# A nanobody on the helical face of a DUF2383 protein

The surface this nanobody covers is mostly helix, running into a loop at one edge. It combines a patch of small hydrophobic side chains with charged and polar ones, and belongs to a DUF2383 domain-containing protein from Pseudomonadaceae. All structures and binding outcomes here come from computation, not measurement.

Target sequence: MSQKTEQLNELIAIIRDGQRFYEHAHDEIKDERLQALFRDMAQAKHQVIQALAVKVAANHEAPASSGTLMGKLRQAYADARATLSSDEEATYIAQLEDAEDRILEAFEDAMESAQPDVRALLAVEMPKVRACHQRMRELKKA

Starting nanobody: EVQLVESGGGVVQPGGSLRLSCVASRIMYPPPIMAWYRQTPGNQRDWLATIIDDTQTNYADSVKGRFTVSRDNAKNTVYLQMNSLRPEDTALYYCRDLVDDYWGQGTLVTVSS

Numbering runs sequentially along each chain and follows no antibody scheme. Mutations are always in the binder, and each candidate is compared with the parent, the best design so far.

## CDR2 and CDR1 along the target helix

The first candidate carries I52M in CDR2, where isoleucine rests against target V54, A57 and A58. Computed against the parent, the mutation is strongly negative for binding and is dropped. No reliable bound arrangement emerges. A flexible methionine may fit this hydrophobic patch less well than a compact, branched isoleucine.

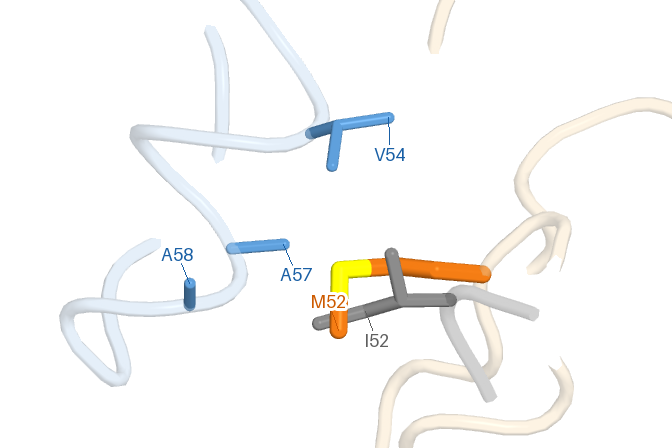
I52M beside target V54, A57 and A58, with the old side chain gray, the new one orange and target residues blue. Each close-up shows one of several predicted models, with close polar atoms joined by dashes; a bond that most other predictions lack is treated as absent in the text.

P32L replaces a CDR1 proline that only grazes target Q50. The variant is predicted to bind better and becomes the parent. L32 lies against Q50, while binder Y29 gains a hydrogen bond to target E23 and contact with target Q43 and H46. Binder I52 leaves target A58, and binder N58 loses its hydrogen bond to the backbone of target A57. Removing proline's backbone constraint plausibly lets CDR1 settle onto the surface.

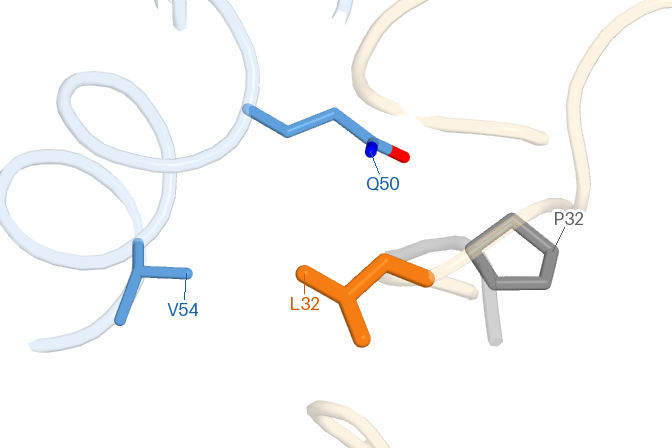
P32L with target Q50 and V54.

## CDR3 and its base

V99Y changes a CDR3 valine that contacts target Q50 and hydrogen-bonds through its backbone to target R16. This mutation greatly impairs predicted binding and is discarded. The complex cannot be modelled with confidence, perhaps because the aromatic ring is too large for the site.

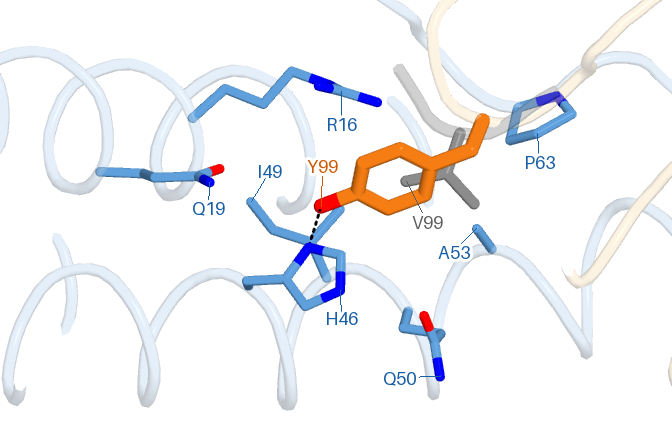
V99Y among target residues including R16, H46, I49 and Q50.

V99L lengthens the same valine, next to target R16 and Q50, by one carbon. The binder is a weaker predicted hit than the parent, so valine stays. Leucine preserves the backbone bond and the Q50 contact and also reaches target I49. Its shape probably suits the space less well, despite the added contact.

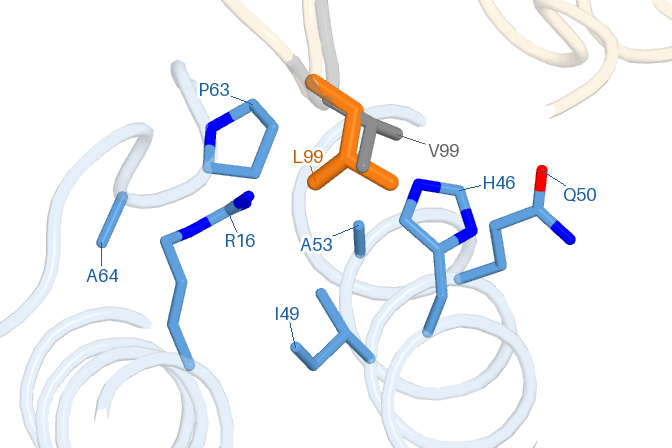
V99L with target R16, I49, Q50 and their neighbours.

R96P alters the base of CDR3, where arginine only brushes target A62. The computed result is a large loss in binding, and arginine is retained. No dependable pose is found. So marginal a contact hardly explains the loss; proline, which lacks a backbone NH, may distort the strand supporting the loop.

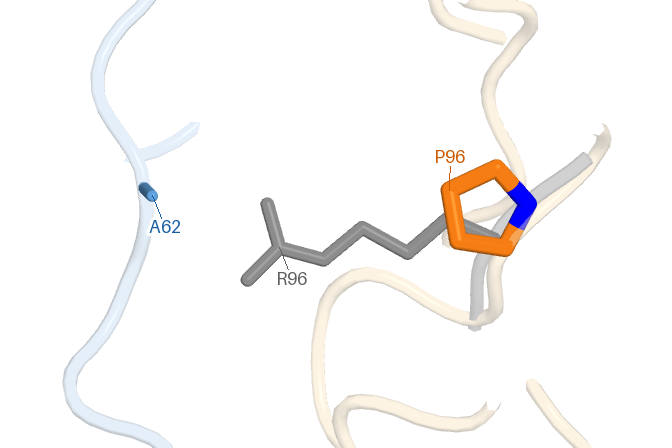
R96P laid onto the parent's pose, near target A62.

## The hydrophobic patch and the interface rim

I33L moves the branch point of a CDR1 side chain seated on target A53, V54 and A57. The computed effect on binding is negative, and the parent stands. Leucine holds A53 and V54 but loses A57, although binder Y29 picks up target Q19 and A42. Isoleucine's shape seems better at spanning the patch.

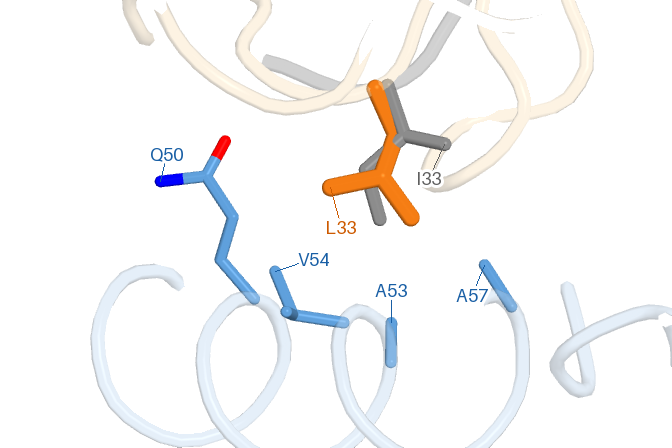
I33L with target Q50, A53, V54 and A57.

N58R replaces a CDR2 asparagine that leans on target H60. The variant is expected to bind about as well as the parent and is not kept. Arginine contacts target A58 and H60, hydrogen-bonding to H60 and to the A58 backbone. Binder Y29 adds packing against target Q19, E23 and A42, while binder D101 loses a hydrogen bond to target S65. That loss, or the cost of ordering a long side chain, may offset the gains.

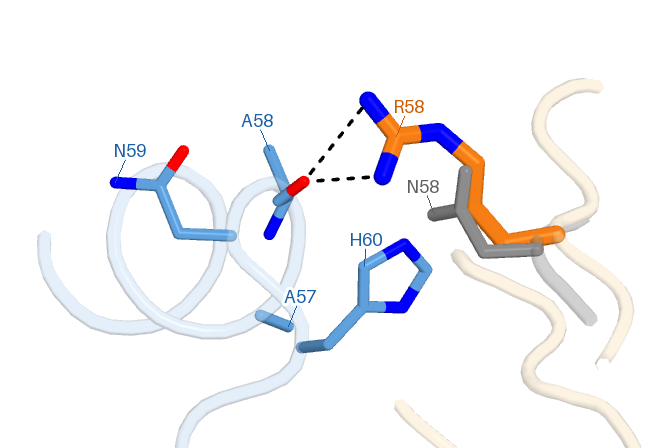
N58R with target A57, A58, N59 and H60.

M28K puts a positive charge in CDR1, where methionine makes only glancing contact with target E23. The mutation improves predicted binding and joins P32L in the parent. Lysine lies along E23 and forms a salt bridge with it, while binder W47 loses contact with target H60. Charge pairing is the likely source of the gain.

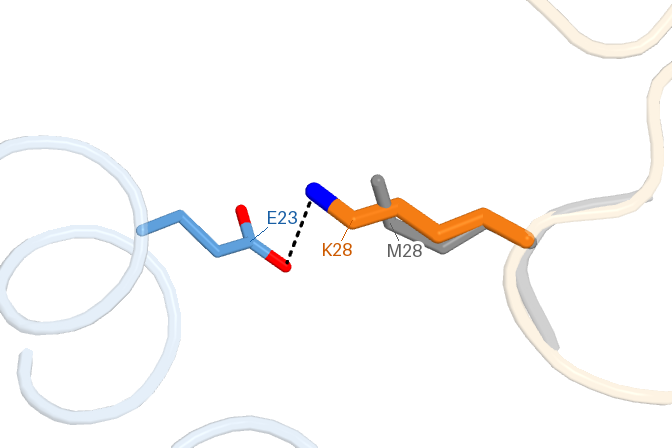
M28K beside target E23.

## The target loop and the adjoining helix

D101F places an aromatic ring in CDR3, where aspartate sits against target S65. This binder is a far weaker predicted hit and is set aside. Phenylalanine covers target P63, A64 and S65, and binder W47 regains target H60. The contacts do not explain the loss, though bulk here might strain CDR3.

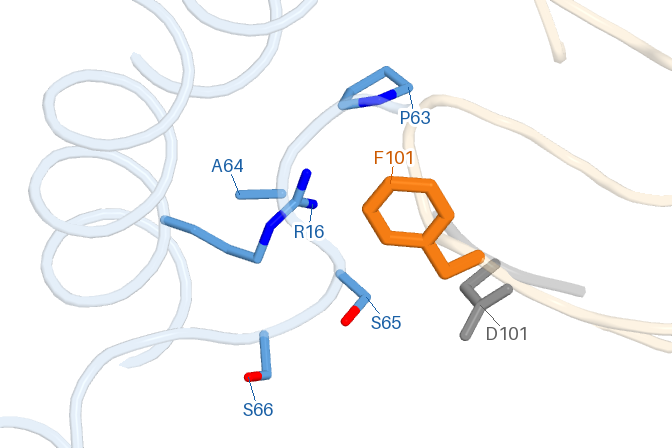
D101F with target R16, P63, A64, S65 and S66.

I33V trims a carbon from the isoleucine spanning target A53, V54 and A57. Modelled binding shows a loss relative to the parent, so isoleucine remains. Valine scarcely reaches V54 and A57, and binder Y29 loses its hydrogen bond to target E23. Branching near the backbone appears insufficient without the length.

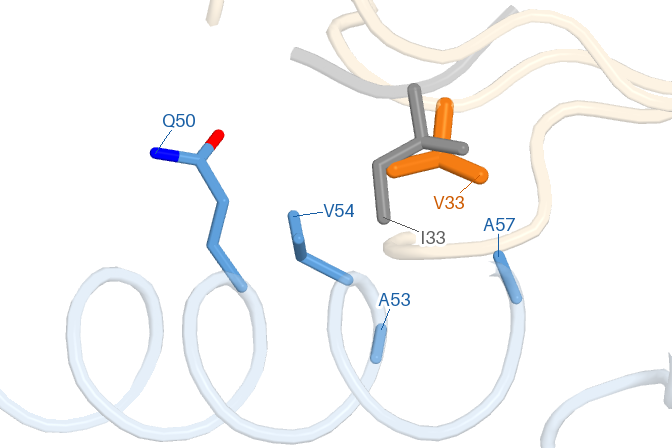
I33V with target Q50, A53, V54 and A57.

V99L returns on the parent carrying K28, in which valine touches target H46 and Q50 and its backbone bonds to target R16. The computed outcome is negative for binding, and the mutation is dropped. Leucine keeps R16 and Q50 but trades H46 for target I49. Agreement across both parents suggests a local preference for valine's shape.

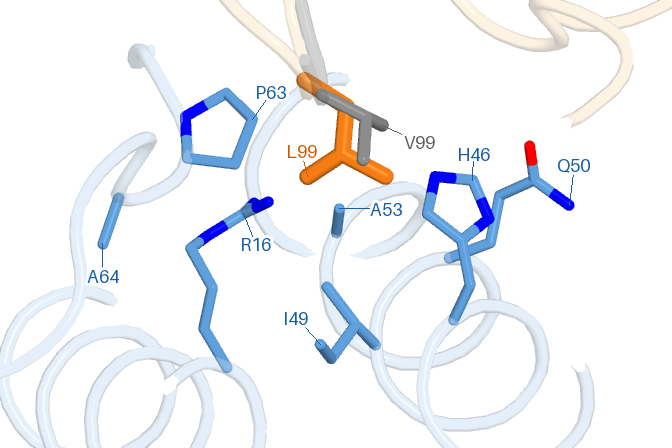
V99L among target residues including R16, H46, I49 and Q50.

D101G removes the CDR3 side chain that meets target S65. The variant is predicted to bind better and becomes the parent. Glycine hardly contacts S65, so no new interaction accounts for the gain. Taken with D101F, the result suggests that less bulk, or more backbone freedom, helps CDR3 sit comfortably.

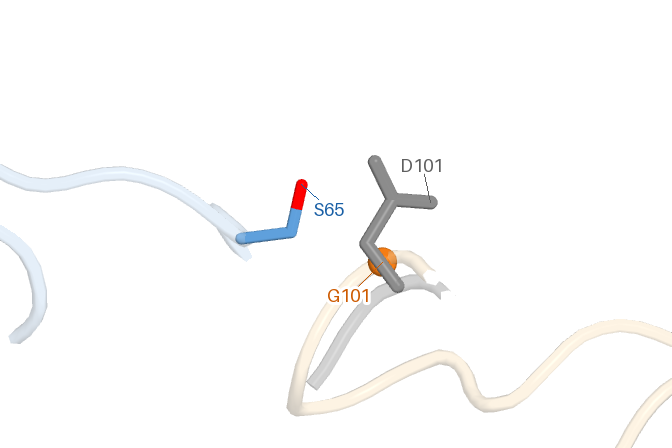
D101G beside target S65.

## The centre of the interface

I33T introduces a hydroxyl where isoleucine covers target A53, V54 and A57. It severely impairs predicted binding and is not carried forward. The nanobody shifts, with threonine touching and hydrogen-bonding to target Q50. Binder D46 gains a hydrogen bond to target H60, and binder W47 meets target A57 and A58. Meanwhile, binder L32, I52 and N58 lose target Q50, A57 and H60, respectively. Isoleucine probably anchors the pose in a way a short polar residue cannot.

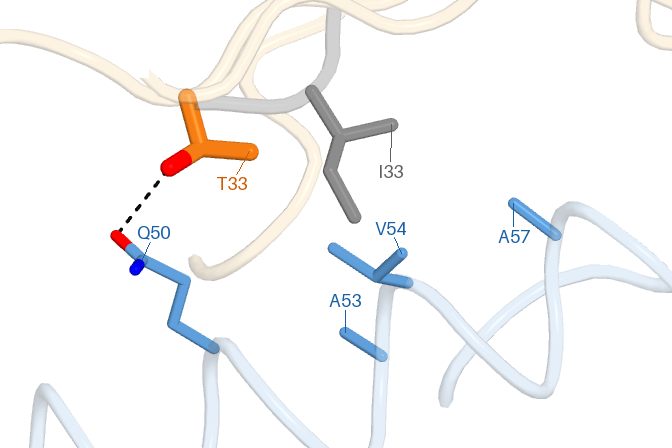
I33T with target Q50, A53, V54 and A57.

V99S puts a small polar residue in place of the valine that lies against target H46 and Q50 and bonds to target R16. The candidate is a much weaker predicted hit, leaving the parent unchanged. Its placement on the target is uncertain. Serine could offer the same backbone bond, so valine's nonpolar packing probably matters too.

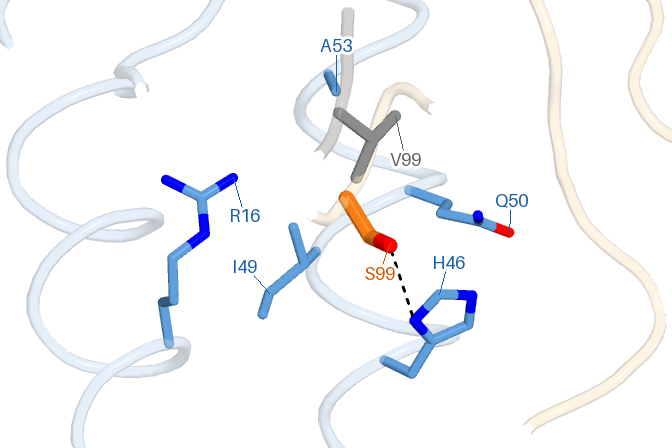
V99S with target R16, H46, I49, Q50 and A53.

L98N swaps the CDR3 leucine resting on target P63 for a polar amide. The result is a loss in computed binding, and leucine is kept. Asparagine only skims P63, and binder V99 loses target H46. The nonpolar proline ring likely favors a hydrophobic partner.

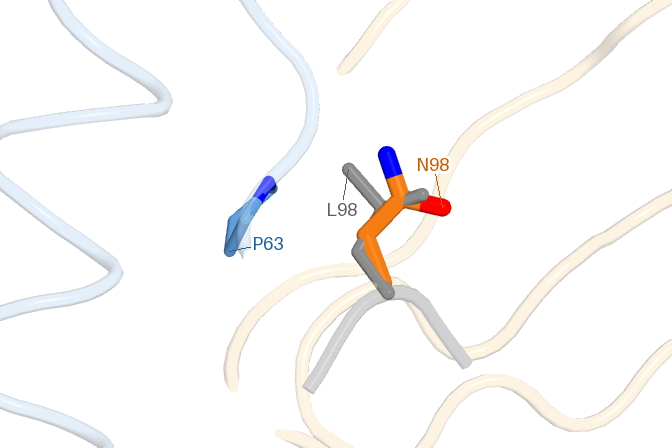
L98N beside target P63.

L98F enlarges that same partner of target P63. Computed against the parent, it is negative for binding and is dropped. Phenylalanine spreads over target A57, E61, A62 and P63. The backbone of binder L32 gains a hydrogen bond to target Q50, and binder W47 contacts target H60. However, binder I33 and I52 both lose A57, and binder V99 loses target H46. The ring seems to win its contacts by displacing its neighbours.

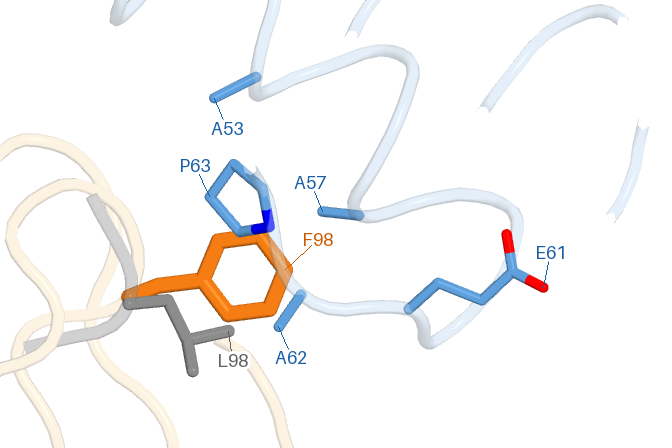
L98F with target A53, A57, E61, A62 and P63.

## The whole interface

The best design combines M28K, P32L and D101G. It is predicted to bind far better than the starting nanobody, with moderate confidence in the modelled interface.

Final sequence: EVQLVESGGGVVQPGGSLRLSCVASRIKYPPLIMAWYRQTPGNQRDWLATIIDDTQTNYADSVKGRFTVSRDNAKNTVYLQMNSLRPEDTALYYCRDLVDGYWGQGTLVTVSS

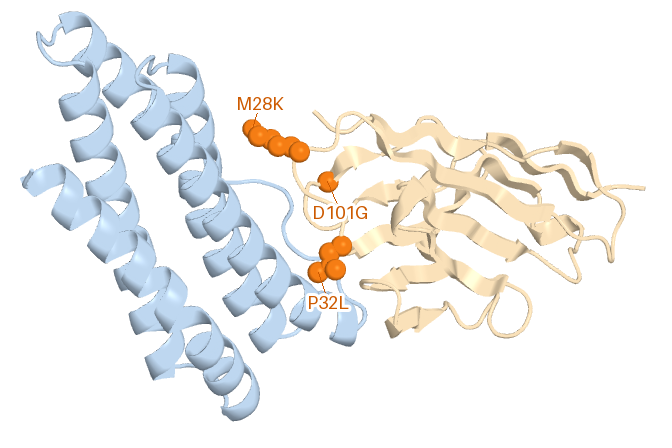
The final complex, with the target pale blue, the binder pale orange and the side chains that differ from the start as orange spheres.

The predictions favor a closely fitted aliphatic centre. Binder I33 and I52 cover the patch formed by target A53, V54 and A57, and binder L98 meets target P63. A compact valine at binder 99 fits against target H46 and Q50 while its backbone bonds to target R16.

Around this centre, they favor lysine at binder 28 opposite target E23, leucine at binder 32 against target Q50, and glycine at binder 101. Binder 58 accepts asparagine or arginine beside target H60. Binder Y29 engages target Q19, E23, Q43 and H46, and binder D100 forms a salt bridge with target R16 and a hydrogen bond to target H46, though neither binder residue is tested by mutation.

The predictions disfavor polar or larger residues at binder 98 and 99, a reshaped, shorter or polar side chain at 33, methionine at 52, proline at 96 and aromatic bulk at 101. On this surface, they reward a side chain that fits its site over one that simply touches more of the target.